Antibody replacements against a Bifidobacterium bifidum MazG domain protein

The target was the NTP pyrophosphohydrolase MazG putative catalytic core domain-containing protein of Bifidobacterium bifidum.

Target sequence: MRDGQVDRRAVWCKSVERFGRDKQSIVCMEECAELIQAVSKRLRGRPDSEHNLAEEMADVTICLKLLQIMYDITDDELDEWVERKTMRQKQRMEQ

Starting antibody Fv, numbered sequentially along each chain: VH: EVQLVESGGGLVQPGGSLRLSCAASGYTLKVYLMNWVRQAPGKGLEWMGWILELIDKTIYADSVKGRFTFSLDTSKSTAYLQMNSLRAEDTAVYYCARQRVSLGLEYWGQGTLVTVSS VL: DIQMTQSPSSLSASVGDRVTITCKASQNIYNDLAWYQQKPGKAPKALIYSASSLQSGVPYRFSGSGSGTDFTLTISSLQPEDFATYYCQQDHNLRLTFGQGTKVEIK

Predicted starting complex, target first:
Amino acid sequence: MRDGQVDRRAVWCKSVERFGRDKQSIVCMEECAELIQAVSKRLRGRPDSEHNLAEEMADVTICLKLLQIMYDITDDELDEWVERKTMRQKQRMEQ
Amino acid sequence: EVQLVESGGGLVQPGGSLRLSCAASGYTLKVYLMNWVRQAPGKGLEWMGWILELIDKTIYADSVKGRFTFSLDTSKSTAYLQMNSLRAEDTAVYYCARQRVSLGLEYWGQGTLVTVSS
Amino acid sequence: DIQMTQSPSSLSASVGDRVTITCKASQNIYNDLAWYQQKPGKAPKALIYSASSLQSGVPYRFSGSGSGTDFTLTISSLQPEDFATYYCQQDHNLRLTFGQGTKVEIK
């Protein structure tokens, strides 16, 4: 973890402590709205240099980790849900 | 892009009421903090509070609590400021401003003047 | 509430001068501070967030610094379009407060 790599989880935990659950939860909602706009602009064929889809995806990815920390959702619990939903998607495509 | 346009200002007598509108475009109104800020003639900026409909939360500055009410009509993409029991000291330009937490008040309307005078 | 005190209340400077404005918070606000520019008859314009981060489209001659209770806005080389009133503002606890403002006049 210290082999020239930023300890992301330590930074995220400190961020929750520094800003608090309420502010961070509101930020997470805001970033999801920004991602929706980025996807919408791509689908409408409207270039927008102020919105980068990969950047908004990164913001939301960090927000998901912050939500896990704030609301005590483990990686195992999240992975179980991802597996279930992935299998559902596979089944829908086989119909 | 994001645009905010206030309207509804004007001359009103002390004790009167007035409703200001803030028409918002270019974003989803209910997801972001909508702030109201006023500026009396020749004075600095005074924060009045914010509303965030997504979590059903409104915060008022002490100076306006009880007399002023914030609301949103998301179907019209409009925020409202209801002002009651107006006094001379409420004379100001009233702004709406969209906030992203930790990024400040990014977008402001042009302001609307409210004059409270006999 | 968190009080924000700006100094000076006004200043005069020449084009090309380095201008420094300070803002002091009544308690530790970490870096939860923003700066705004307001020209006569216009709405405020966001310049700086998180004490030192430039808002999109703001010229690089503007910079912010400080943390805790003491903050500074610097204009490295004053331009004619920079005459305005500048406000600091904190949002540490989501109950925003503004400084009193600093008027910058161009000679």

All structures and binding outcomes here were computed, and none was tested by experiment.

Round 1. The variant with heavy G to V at position 26, heavy Y to F at position 32 and light I to P at position 29 was predicted to bind more weakly than the template, our best design so far. Lacking the hydroxyl, heavy F32 lost the hydrogen bond to target E34, although heavy Y27 picked one up. Light N31 and D32 also released target R18, so the cost may have been shared.

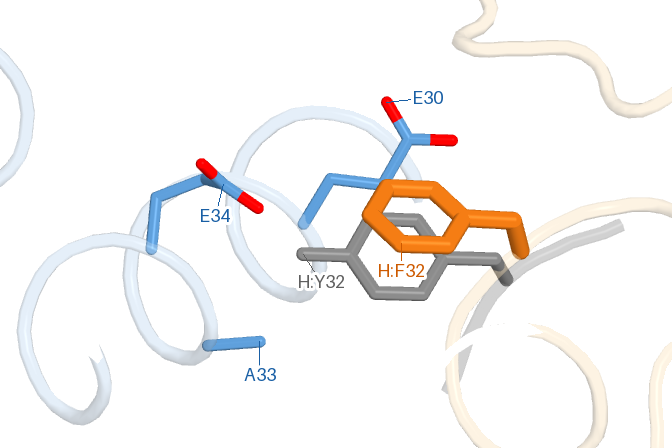
Heavy Y to F at position 32 beside target E30, A33 and E34, with the old side chain gray, the new one orange and target residues blue. Dashes in these pictures mark polar contacts in a single prediction; the description keeps to bonds found in a majority of the models.

Round 2. Under heavy T to Y at position 28, L to I at position 52 and I to T at position 55, predicted binding was worse. Heavy Y28 gained contact with target Q37, and heavy T55 still met target M29. In CDR-H2, however, heavy I52 lost leucine's contact with target I26, perhaps because its earlier branching fitted that nonpolar patch poorly.

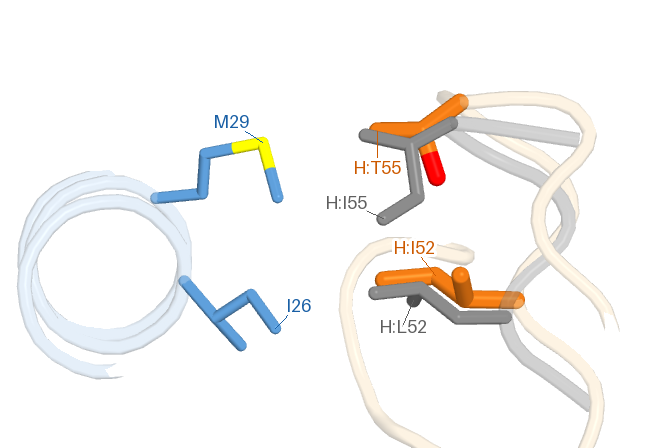
Heavy L to I at position 52 and I to T at position 55, with target I26 and M29.

Round 3. Per the model, heavy Y to T at position 32 with light D to Q at position 32 probably impaired recognition. The short threonine left target E30, A33 and E34. Neutral glutamine hydrogen-bonded to target K23 and met target F19, but could not reproduce aspartate's salt bridges to target R18 and K23. A new bridge from heavy K57 to target D22 apparently did not compensate.

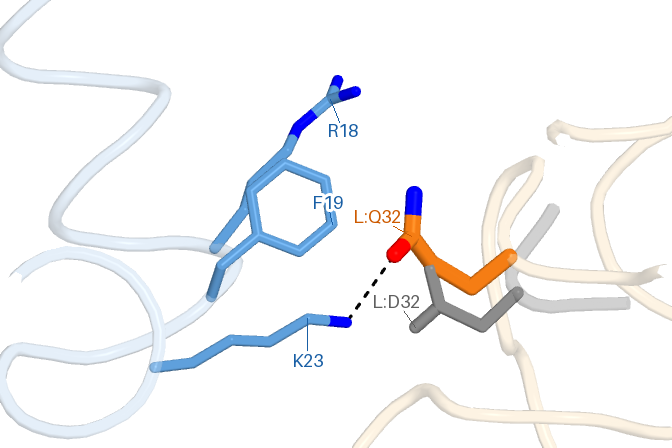
Light D to Q at position 32, with target R18, F19 and K23.

Round 4. Next came heavy G to S at position 26, V to N at position 31 and Y to V at position 32, which tended to worsen modelled binding. All lay in CDR-H1. Heavy V32 made no lasting contact, and polar heavy N31 only grazed target A33, where valine had rested. The loop seemed to need more reach and nonpolar surface.

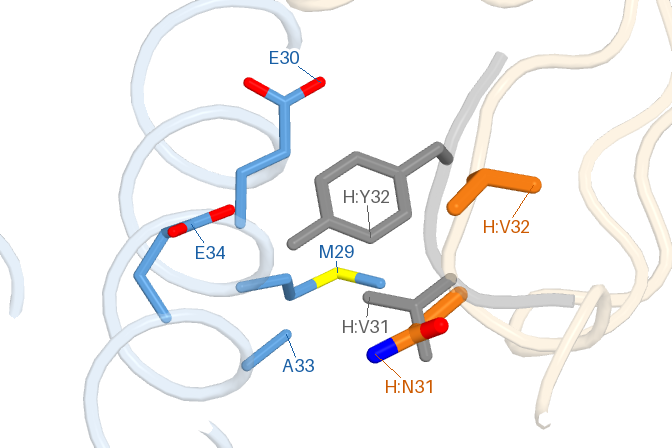
Heavy Y to V at position 32 and V to N at position 31, with target M29, E30, A33 and E34.

Round 5. For heavy Y to F at position 32, light Y to F at position 30 and light N to Y at position 31, computed binding was weaker than the template's. Both phenylalanines kept their ring contacts, but polar bonds disappeared: heavy position 32 to target E34, and light positions 31 and 32 to target R18. Bulky tyrosine may have disturbed how CDR-L1 held that arginine.

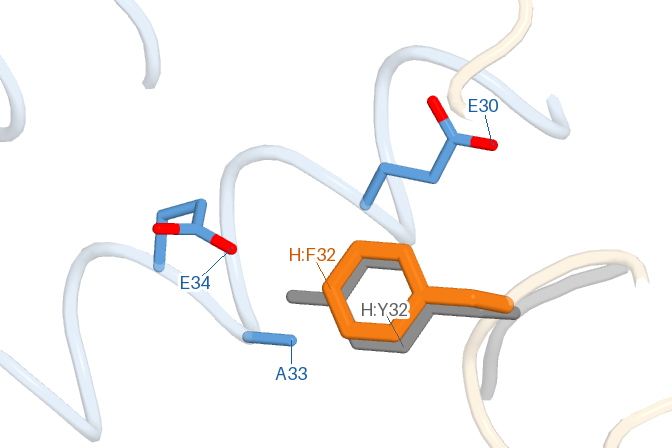
Heavy Y to F at position 32, with target E30, A33 and E34.

Round 6. The variant with heavy Y to F at position 32, heavy Q to E at position 99 and light H to K at position 92 was expected to bind more weakly. The hydrogen bond to target E34 went again, as did light position 92's backbone bond to target K23. Heavy E99 sat near target E30 and light K92 near target K23, so like charges may have repelled.

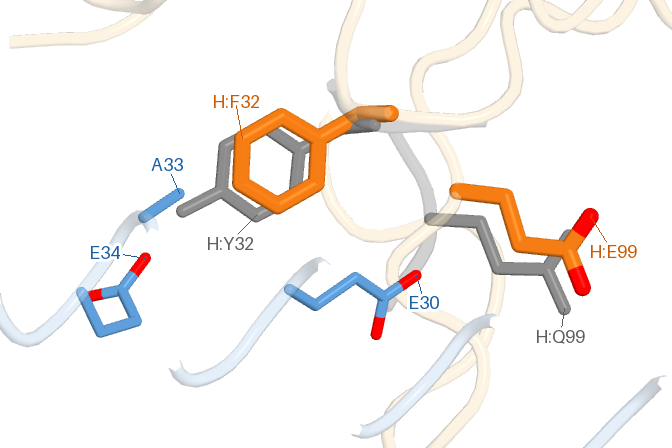
Heavy Y to F at position 32 and Q to E at position 99, with target E30, A33 and E34.

Round 7. Under heavy V to Y at position 101 and light N to W at position 31, predicted binding was far worse. In CDR-H3, valine had nestled among target K23, I26, V27 and E30. Tyrosine kept the backbone bond to E30 but lost side-chain contact with it and I26. Light W31 met target F19, while the polar bonds to target R18 vanished. Either ring may have been too bulky.

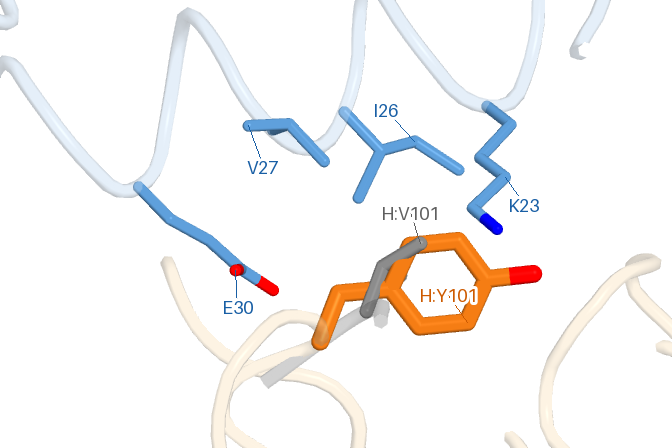
Heavy V to Y at position 101, with target K23, I26, V27 and E30.

Round 8. Per the model, heavy V to I at position 101, heavy S to R at position 102 and light L to F at position 94 probably enhanced recognition. Isoleucine preserved all of valine's contacts. Heavy R102 lay against target F19 and V27, well beyond serine's reach, and light F94 spread from target K23 onto D22 and I26. The added coverage plausibly outweighed a lost salt bridge between light D32 and target K23. This became the template.

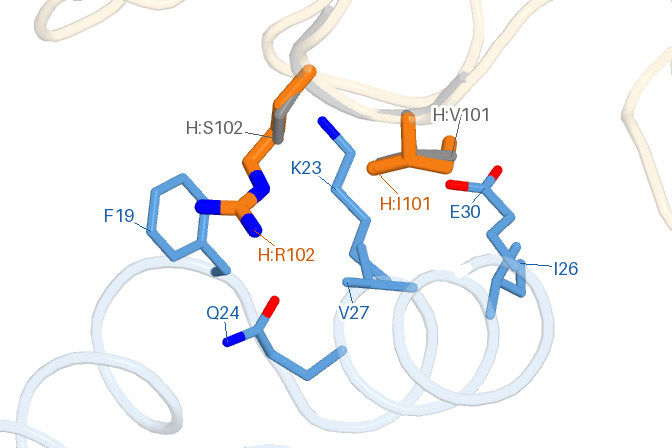
Heavy V to I at position 101 and S to R at position 102, with target F19, K23, Q24, I26, V27 and E30.

Round 9. We then had heavy Y to H at position 32 and R to W at position 102, which tended to worsen modelled binding. Tryptophan kept arginine's partners and added target Q24. But the smaller histidine lost target A33 and E34, and heavy I101 slipped off target I26, possibly cancelling that gain.

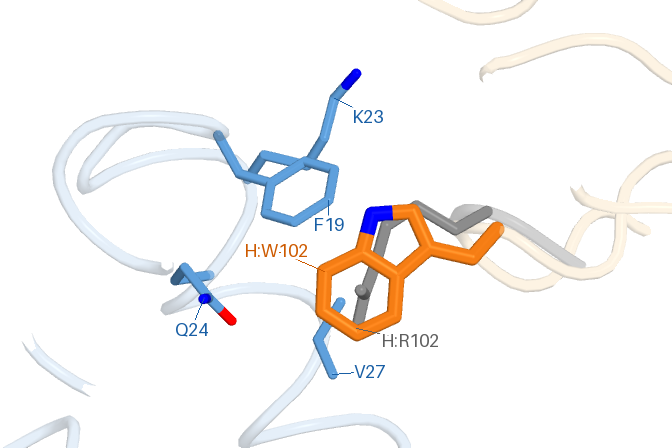
Heavy R to W at position 102, with target F19, K23, Q24 and V27.

Round 10. For heavy I to Y at position 55 and light I to V at position 29, computed binding was on par with the template's. Heavy Y55 stayed on target I26 and exchanged contact with target M29 for a hydrogen bond to D22, seemingly an even trade. Light position 29 remained peripheral. The template was unchanged.

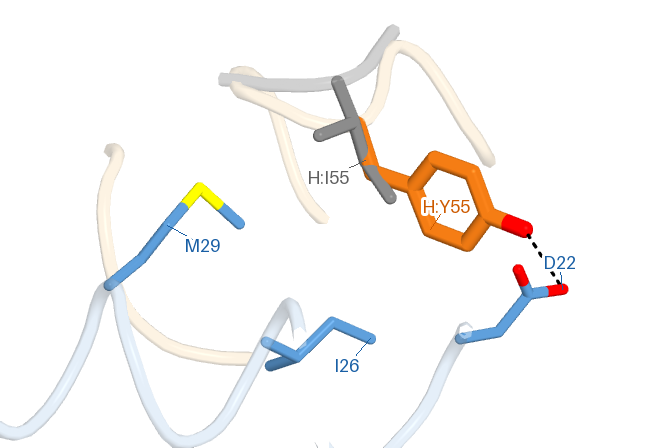
Heavy I to Y at position 55, with target D22, I26 and M29.

Round 11. The variant with heavy T to I at position 28 and V to A at position 31 was predicted to bind more strongly. Threonine had made no stable contact, whereas isoleucine settled against target A33, I36 and Q37, with a backbone hydrogen bond to Q37. Its hydrocarbon suited that largely nonpolar stretch of helix, and the small alanine may have made room. Both replacements entered the template.

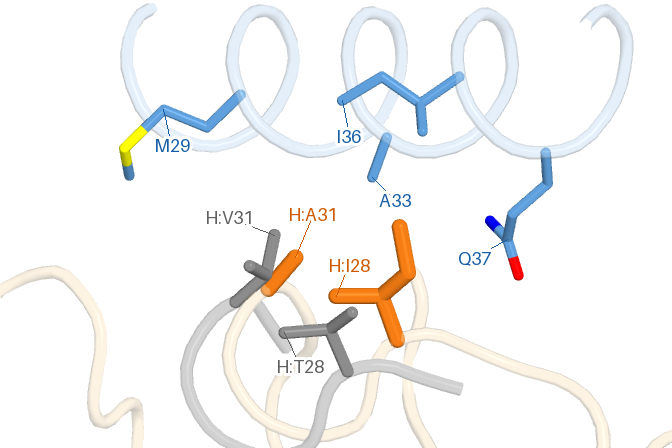
Heavy T to I at position 28 and V to A at position 31, with target M29, A33, I36 and Q37.

Round 12. Under heavy L to F at position 33, light H to N at position 92 and light F to M at position 94, predicted binding was worse. Light N92 kept the backbone bond to target K23, but light M94 lost the ring's contacts with target D22 and I26. Heavy F33 reached I26 while heavy I101 left it, suggesting competition for space.

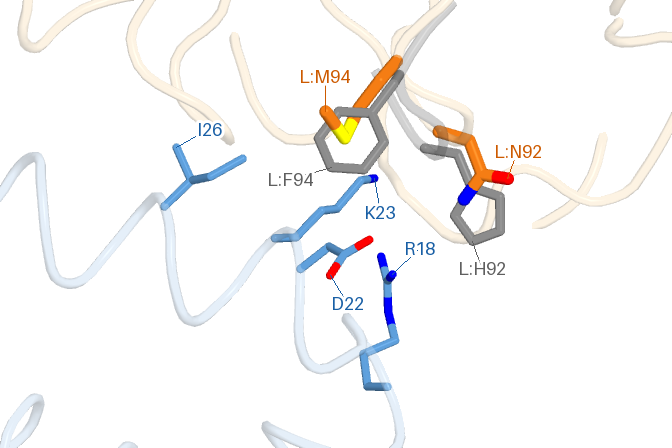
Light F to M at position 94 and H to N at position 92, with target R18, D22, K23 and I26.

Round 13. Per the model, heavy A to H at position 31 with light N to Y at position 31 probably impaired recognition. Histidine reached target A33, but heavy I28 no longer lay against target A33, I36 or Q37, as though crowded out. Light Y31 again gave up the hydrogen bond to target R18.

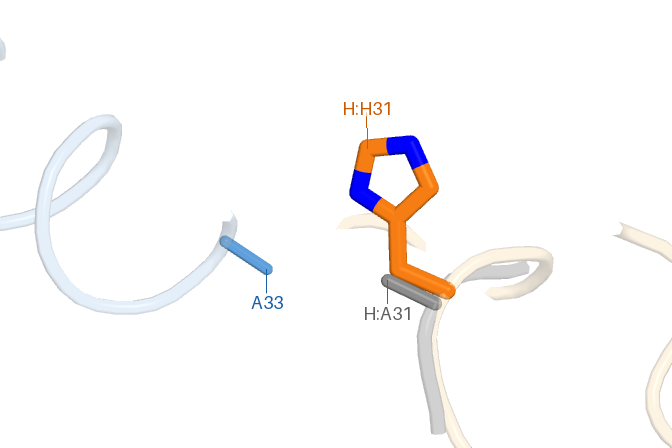
Heavy A to H at position 31, with target A33.

Round 14. Then came heavy Y to F at position 32, R to K at position 100 and I to M at position 101, which tended to leave modelled binding alone. Lysine kept the salt bridges to target E31 and E34, and methionine kept most of isoleucine's contacts. Phenylalanine lost the hydrogen bonds to target E34 and Q37, perhaps offset by new ones from heavy G26 to target Q37 and heavy R102 to target Q24. The template stayed.

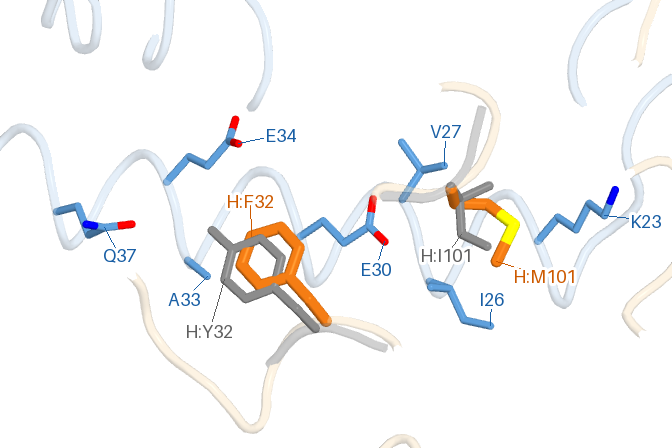
Heavy I to M at position 101 and Y to F at position 32, with target K23, I26, V27, E30, A33, E34 and Q37.

Round 15. For heavy I to Y at position 28, Y to L at position 32 and R to K at position 100, computed binding was far weaker than the template's. Heavy Y28 lost target Q37, and heavy L32 made no lasting contact. Heavy K100 now formed neither salt bridge, though heavy R98 reached target E34. Since lysine had held those bridges in round 14, the CDR-H1 changes may have unsettled it.

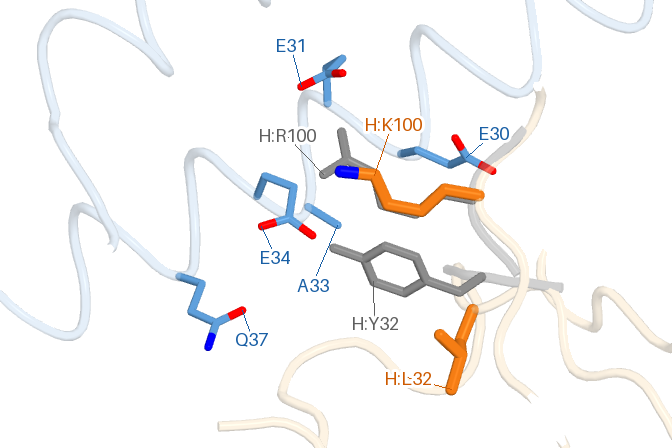
Heavy R to K at position 100 and Y to L at position 32, with target E30, E31, A33, E34 and Q37.

The best design was that of round 11, carrying heavy I28, A31, I101 and R102 and light F94. It had a confidently modelled interface and was predicted to bind better than the start.

Final sequence: VH: EVQLVESGGGLVQPGGSLRLSCAASGYILKAYLMNWVRQAPGKGLEWMGWILELIDKTIYADSVKGRFTFSLDTSKSTAYLQMNSLRAEDTAVYYCARQRIRLGLEYWGQGTLVTVSS VL: DIQMTQSPSSLSASVGDRVTITCKASQNIYNDLAWYQQKPGKAPKALIYSASSLQSGVPYRFSGSGSGTDFTLTISSLQPEDFATYYCQQDHNFRLTFGQGTKVEIK

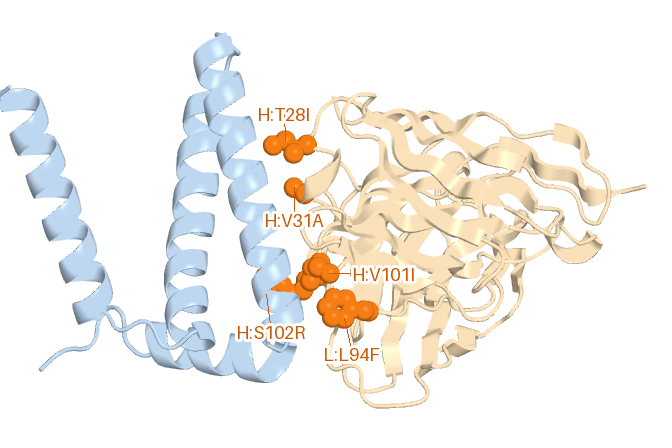
The final complex, with the target pale blue, the antibody pale orange and side chains that differ from the start as orange spheres.

Replacements always came in groups, so individual preferences were inferred. Along the target's nonpolar surface, the predictions favored isoleucine at heavy 28 against target A33, I36 and Q37, with a small residue at heavy 31. They favored a medium-sized nonpolar side chain at heavy 101 by target I26 and V27, a long one at heavy 102 by target F19, and phenylalanine at light 94. Heavy L52, L54 and I55 covered target I26 and M29.

Around the target's acidic E30, E31 and E34, they favored a positive charge at heavy 100 and tyrosine at heavy 32, where phenylalanine was tolerated in only one combination. At the basic end, they favored light N31 and D32 facing target R18, and backbone bonds from light 91 and 92 to target K23. They weighed against smaller side chains at heavy 32, bulky rings at heavy 101 or at position 31 of either chain, and charges placed beside their like on the target.